The target is a bacterial DUF1902 domain-containing protein.

Target sequence: MNEVLFIRAEWDDEANVWVATSDDVPGLATEADSMEELSAKLRIMVPELLDANGYPDGVDVPYELLARKFFVAQRNAA

Starting nanobody, numbered sequentially along the chain: QVQLQESGGGLVQAGGSLRLSCAASGNILAGSSIGWYRQAPGKEREFVAAITRHGTPNYADSVKGRFTISRDNAKNTVYLQMNSLKPEDTAVYYCASEYLDYWGQGTQVTVSS

The predicted pose of the binder on its target:
């Protein structure tokens, strides 16, 4: 069992939101307009999801939020 | 007031299909994601599938390729299409709000061989 749970956040260009999912936190599927909002949501959601999946009470569980967003630098033909 | 109500459960033979519905009444759920969970007698509750407001799904490995989650925001309803059902899928299925602060009453799904 990993000591650290990994949560992936990916930017959705069509919906303009960050989408968070995780292979380590079953049931995690949420979105937010900003990473600050997403982080605040995860602080509430991760403990609740672990409880809902029968994770043992009374154990602090560290998790890491890894975010990815692709950009394209536009270069003028000068 | 938000209430969640599951429907569509029942008895089905292995290999069959069922579609569960989770209808929300009252105010729209804050967080916008809805999830399905199931619990069989003597087992821990486990995640099945969830879908974000914009339709991004997430599935438990045990149901990938067999179950499909979808939502109809106009009807404030989330669906779980369950195909290729196995006896191991037998459980009470619950839908839950994003923060897990609202749960439905559960609908029984029984898969016989």
């Amino acid at each position: 069992m990993n000591e650290v749970l990994f949560i992936r956040a990916e930017w959705d260009d069509e919906a303009n939101v960050w989408v968070a999912t995780s292979d380590d936190v079953p049931g995690l599927a949420t979105e937010a307009d900003s990473m600050e909002e997403l982080s605040a949501k995860l602080r509430i959601m991760v403990p609740e999801l672990l409880d809902a999946n029968g994770y043992p009470d009374g154990v602090d569980v560290p998790y890491e939020l890894l975010a990815r967003k692709f950009f394209v630098a536009q270069r003028n033909a000068a | 007031q938000v209430q969640l109500q599951e429907s569509g459960g029942g008895l089905v033979q292995a290999g069959g299909s069922l579609r569960l519905s989770c209808a929300a009444s009252g105010n729209i759920l804050a967080g916008s994601s809805i999830g399905w969970y199931r619990q069989a007698p003597g087992k821990e509750r486990e995640f099945v599938a969830a879908i974000t407001r914009h339709g991004t799904p997430n599935y438990a490995d045990s149901v990938k390729g067999r179950f499909t989650i979808s939502r109809d925001n106009a009807k404030n309803t989330v669906y779980l299409q369950m195909n290729s059902l196995k006896p191991e899928d037998t459980a009470v299925y619950y839908c839950a709000s994003e923060y897990l602060d609202y749960w439905g009453q559960g609908t029984q799904v029984t898969v016989s061989s």

All structures and effects on binding described here come from computation, not experiment.

Round 1 makes the substitution Arg53→Tyr in the binder's CDR2, where the arginine only grazes the target's Glu31. Predicted affinity is higher, and the variant becomes the running best. The tyrosine is just as marginal a neighbor of Glu31, so the contacts do not explain the gain.

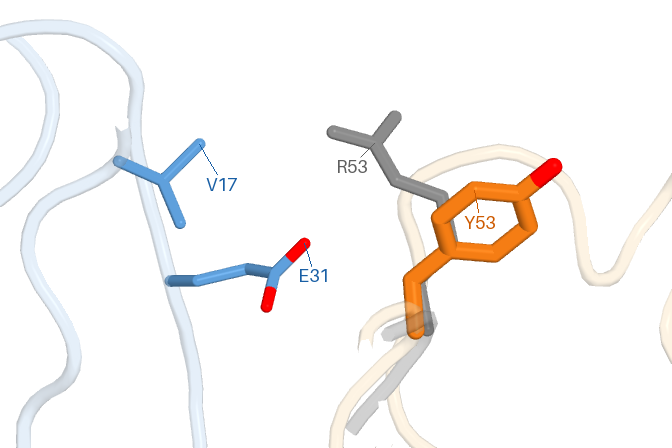
Arg53→Tyr near target Val17 and Glu31, with the old side chain in gray, the new one in orange and target residues in blue. These views use one predicted model apiece and draw its polar contacts as dashes; the text goes by what most predictions agree on, which may be fewer bonds.

Round 2 combines Asn58→Ala in CDR2 with Tyr99→His in CDR3. The asparagine hydrogen-bonds to the backbone of target Leu28, and the tyrosine rests on the target's helical Ile44 and Met45. The modelled interaction gets stronger, and both substitutions are carried forward. Ala58 just brushes target Leu28 and Ala29. His99 lies against Met45 and Glu48 and hydrogen-bonds to the latter, while binder Leu100 loses its Glu48 contact. The new bond may help, but the two effects cannot be separated.

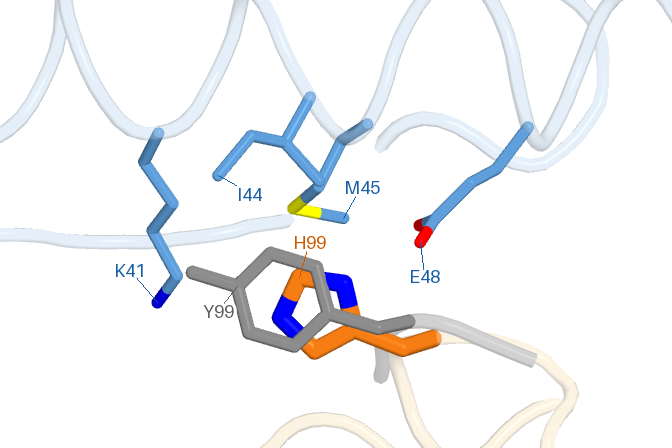
Tyr99→His with target Lys41, Ile44, Met45 and Glu48.

Round 3 tries Thr52→Val and Thr56→Asn in CDR2. In the running best, Thr52 sits on the target's Ala29–Glu31 strand and hydrogen-bonds to Glu31, while Thr56 touches target Val19. Predicted binding is sharply reduced. Val52 still covers the strand and reaches Val19, which Asn56 also touches. Valine has threonine's shape without its hydroxyl, so the missing hydrogen bond is a plausible cause, though the more polar Asn56 may contribute.

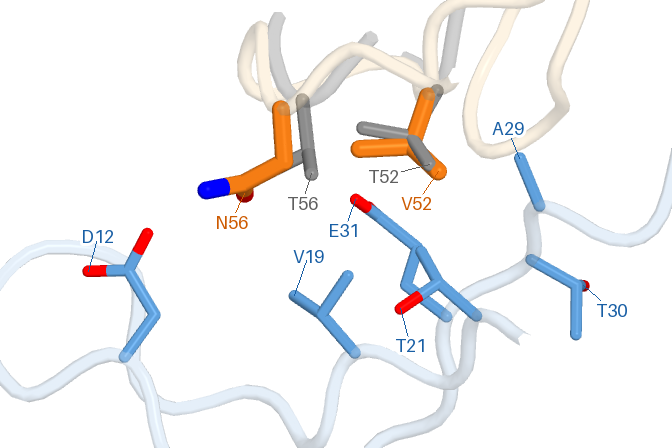
Thr52→Val and Thr56→Asn with target Val19, Ala29, Thr30 and Glu31.

Round 4 tests His99→Lys, replacing the ring that contacts target Met45 and hydrogen-bonds to Glu48. Predicted affinity is lower. The lysine hardly reaches either residue and forms no salt bridge. A compact polar ring seems to serve here better than a flexible positive charge, even beside a glutamate.

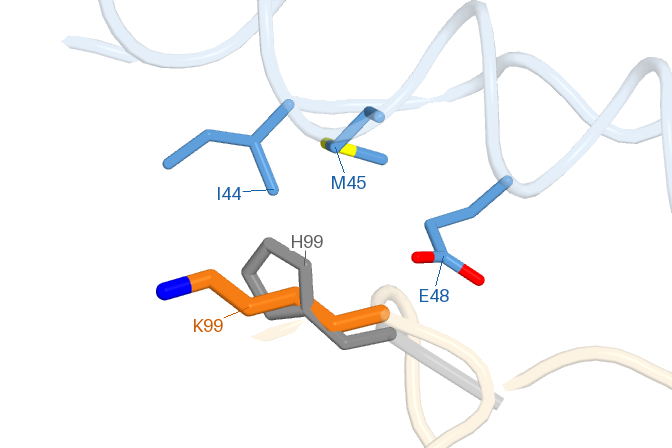
His99→Lys with target Ile44, Met45 and Glu48.

Round 5 pairs Ser33→Asn in CDR1 with Tyr53→Val. The serine hydrogen-bonds to the backbone of target Ala29, and the tyrosine skims Glu31. The modelled interaction gets much weaker. Asn33 bonds to target Thr30 instead of Ala29, and Val53 remains at the margin of Glu31. The longer side chain at 33 may be a poor fit for the strand, but the loss of the ring at 53 could also matter.

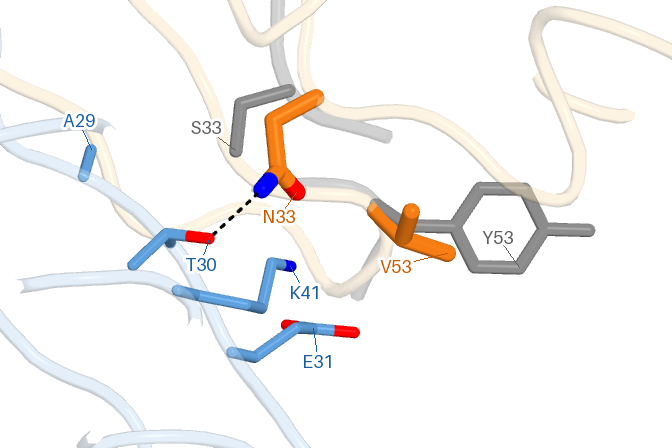
Ser33→Asn and Tyr53→Val with target Ala29, Thr30, Glu31 and Lys41.

Round 6 introduces Ser33→Lys and Glu98→Leu. Ser33 supplies the bond to target Ala29, while Glu98, in CDR3, hydrogen-bonds to target Thr30, forms a salt bridge with Lys41 and lies against Met45. Predicted binding is greatly reduced. The variant cannot be placed reliably on the target, so its contacts are unknown. Leucine cannot make glutamate's polar interactions, and an added lysine might repel the target's Lys41.

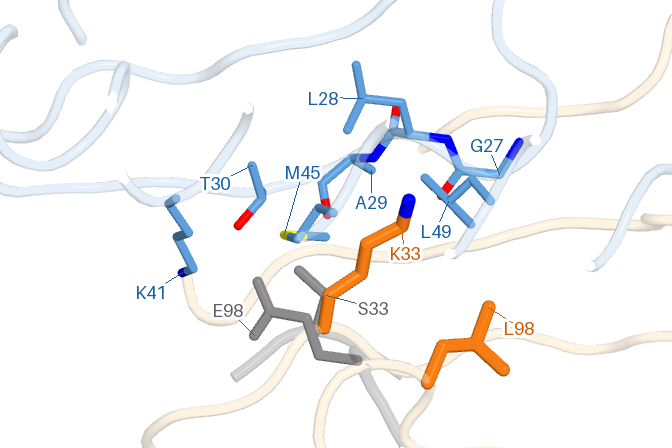
Glu98→Leu and Ser33→Lys, laid onto the earlier design's pose, with target Ala29, Thr30, Lys41 and Met45.

In round 7, Glu98→Tyr alone replaces the binder's link to target Thr30, Lys41 and Met45. Predicted affinity is far lower, again without a trustworthy binding arrangement. Changing this one residue is enough for the loss. Since both replacements tried are uncharged, the salt bridge probably matters, although tyrosine's bulk may add to the problem.

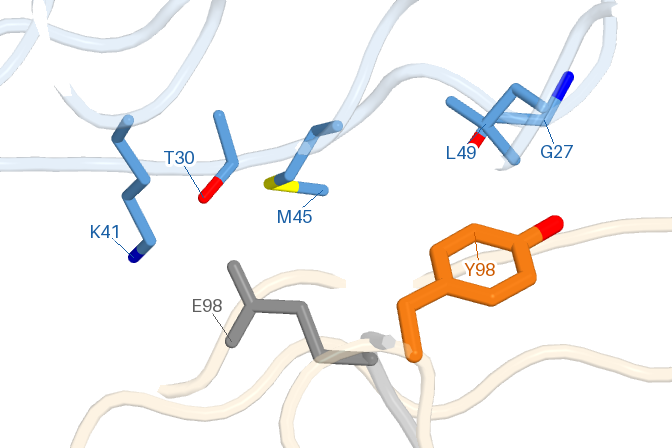
Glu98→Tyr, laid onto the earlier design's pose, with target Thr30, Lys41 and Met45.

Round 8 makes Leu100→Tyr in CDR3, where the leucine leans on Leu49 of the target helix. The modelled interaction gets much weaker. Tyr100 contacts both Glu48 and Leu49, so a lack of contact is not the explanation. A large ring with a polar tip may match this hydrophobic spot less well than leucine does.

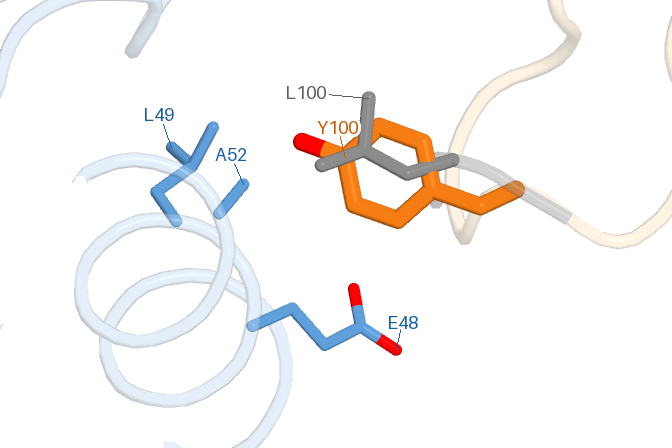
Leu100→Tyr with target Glu48, Leu49 and Ala52.

Round 9 combines Ser33→Asn with Leu100→Arg, changing the residues that meet the target's Ala29 backbone and Leu49. Predicted binding is heavily reduced. Asn33 again bonds to Thr30, and Arg100 finds no lasting partner. Elsewhere in the binder, His99 loses its Met45 contact and its bond to Glu48, and framework Phe47 leaves target Pro26, while Ala58 gains contact with target Gly27. This suggests a shift across the interface, which either substitution could cause.

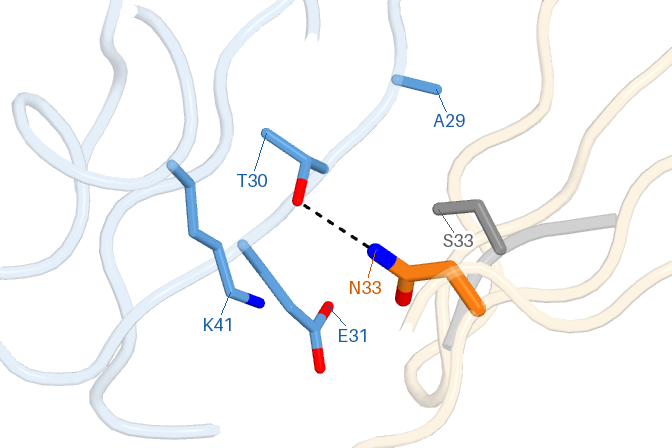
Ser33→Asn with target Ala29, Thr30, Glu31 and Lys41.

Round 10 tries Thr52→Ile with Tyr53→Thr. Thr52 lies along the target strand and bonds to Glu31, which Tyr53 only just reaches. Predicted affinity drops a long way, and the complex is too uncertain for contacts to be read. Like valine, isoleucine lacks the hydroxyl that bonds to Glu31, but the change at 53 may share responsibility.

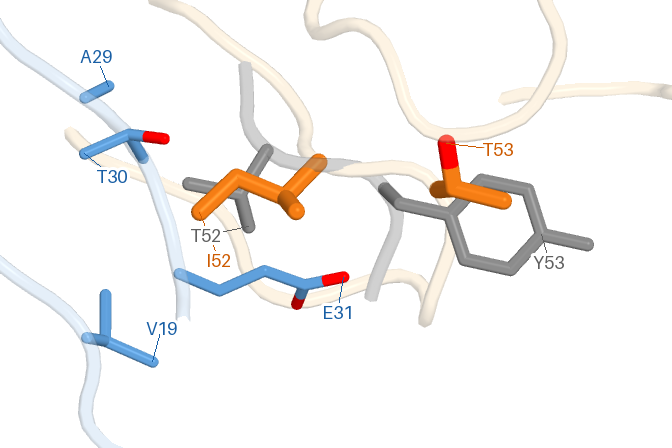
Thr52→Ile and Tyr53→Thr with target Val19, Ala29, Thr30 and Glu31.

Round 11 tests Ala50→Phe in CDR2, where the alanine lightly touches target Gly27 and Ala29. The modelled interaction gets weaker. Despite its size, the phenylalanine makes no closer contact with either. These small target residues may offer no recess for an aromatic ring.

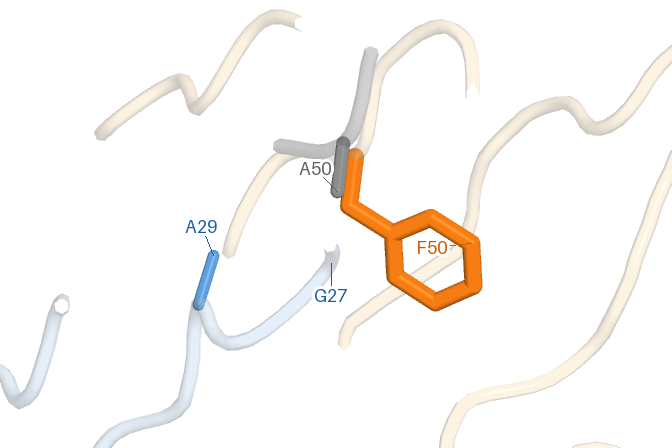
Ala50→Phe with target Gly27 and Ala29.

In round 12, Leu100→Ile replaces the binder's contact with target Leu49 by its isomer. Predicted binding is much reduced. Ile100 scarcely meets Leu49, and neighboring His99 no longer nestles against target Met45 and Glu48. Hydrophobicity alone seems insufficient: branching nearer the backbone may disturb how CDR3 sits on the helix.

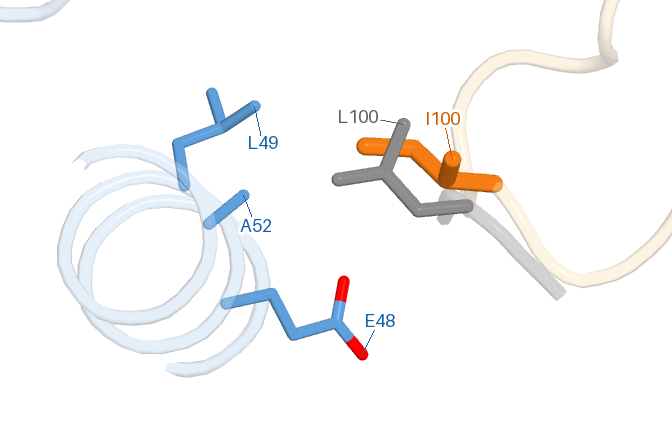
Leu100→Ile with target Glu48, Leu49 and Ala52.

Round 13 pairs Ser33→Lys with Thr56→Ile, at the residues that bond to target Ala29 and touch Val19. Predicted affinity is far lower, and no dependable model of the complex emerges. Both variants with Lys33 behave this way, which suggests that a long, charged side chain does not fit against the strand. Neither tests it alone, however.

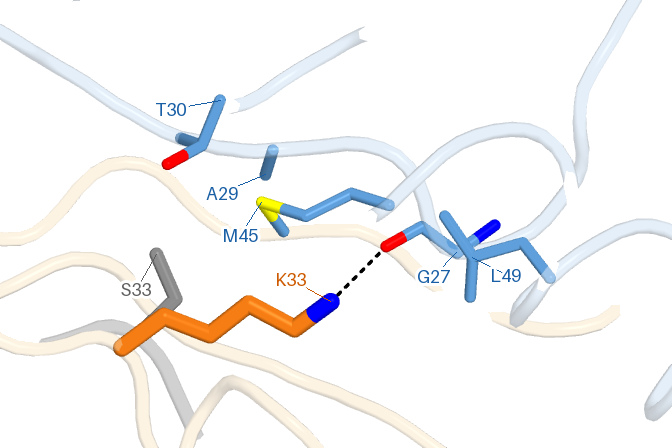
Ser33→Lys with target Gly27, Ala29, Thr30, Met45 and Leu49.

Round 14 makes Gly31→Ser in CDR1, at a binder position with no consistent target contact. Predicted binding is essentially unchanged, and the running best keeps its glycine. The serine does not engage the target either, which fits the neutral result.

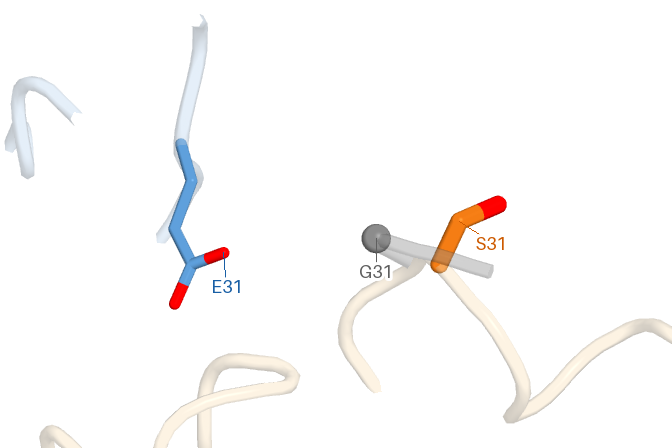
The binder's Gly31→Ser with the target's Glu31.

Round 15 combines Thr52→Ile and Leu100→Gln, altering the binder's contacts with the target's Ala29–Glu31 strand and with Leu49. The modelled interaction gets far weaker. Ile52 covers the strand and Val19 but makes no bond to Glu31, and Gln100 only brushes target Glu48 and Leu49. A polar bond and a hydrophobic contact are given up together, and either could account for the decline.

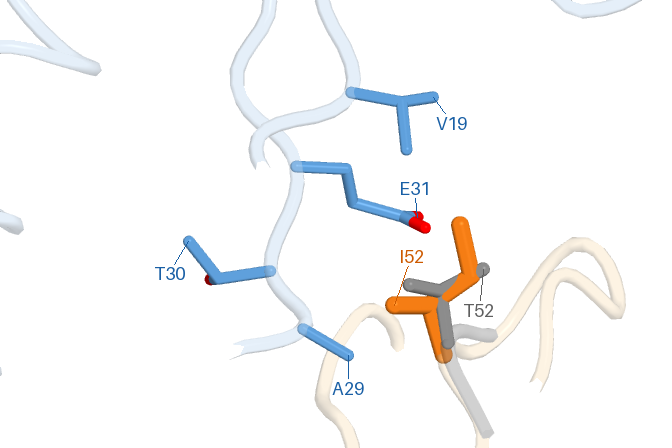
Thr52→Ile with target Val19, Ala29, Thr30 and Glu31.

Round 16 introduces Ala50→Thr and Ala58→Val in CDR2. Both alanines make only glancing contact, Ala50 with target Gly27 and Ala29, and Ala58 with Leu28 and Ala29. Predicted binding is improved, and the variant becomes the running best. Thr50 now settles against Gly27 and Ala29, and Val58 against target Thr21 and Ala29. Modest, branched side chains seem to fill space that the alanines leave open, although neither substitution can be credited alone.

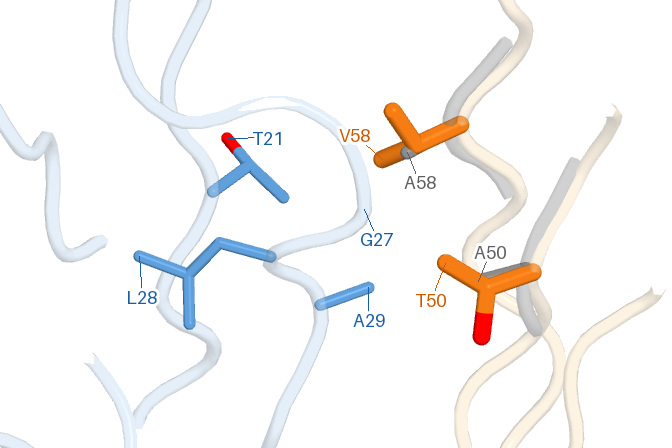
Ala58→Val and Ala50→Thr with target Thr21, Gly27, Leu28 and Ala29.

The round 16 design is the best overall, with a confidently modelled interface and much higher predicted affinity than the starting nanobody. Its net changes are Ala50→Thr, Arg53→Tyr, Asn58→Val and Tyr99→His.

Final sequence: QVQLQESGGGLVQAGGSLRLSCAASGNILAGSSIGWYRQAPGKEREFVATITYHGTPVYADSVKGRFTISRDNAKNTVYLQMNSLKPEDTAVYYCASEHLDYWGQGTQVTVSS

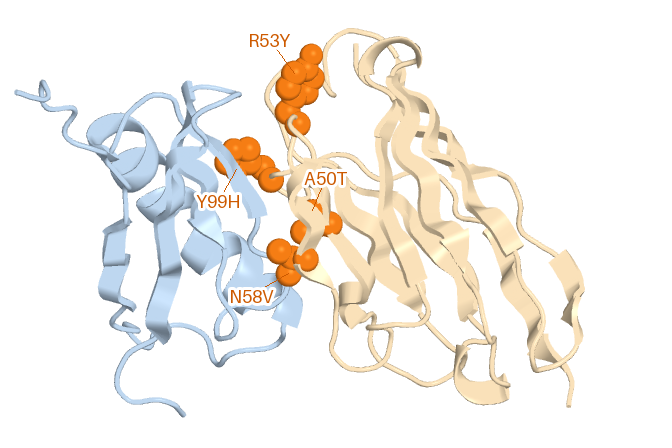
The final complex, with the target in pale blue, the binder in pale orange and the side chains that differ from the start as orange spheres.

Along the target's Ala29–Glu31 strand, the predictions favor small hydroxyl-bearing binder residues: Ser33 for the Ala29 backbone and Thr52 for Glu31. Every variant that replaces either has much lower predicted affinity, though each also carries a second substitution. Thr50 and Val58 add close packing around target Ala29, and tyrosine is preferred to arginine at binder position 53 for reasons that remain unclear. Binder His54 bonds to target Glu31 and touches Ala15, and Phe47 covers target Pro26 and Gly27, but neither is varied. Thr56 rests on target Val19 and is never changed alone.

On the target helix, the predictions favor an acidic residue at binder position 98 facing Lys41, and histidine at 99 against Met45 and Glu48. They also favor leucine at 100, which meets target Leu49 in earlier models although it is not among the final model's main contacts. The changes to avoid are uncharged bulk at 98, lysine at 99, tyrosine or isoleucine at 100 and phenylalanine at 50. With less certainty, the predictions also argue against longer side chains at 33, purely hydrophobic ones at 52 and polar ones at 100.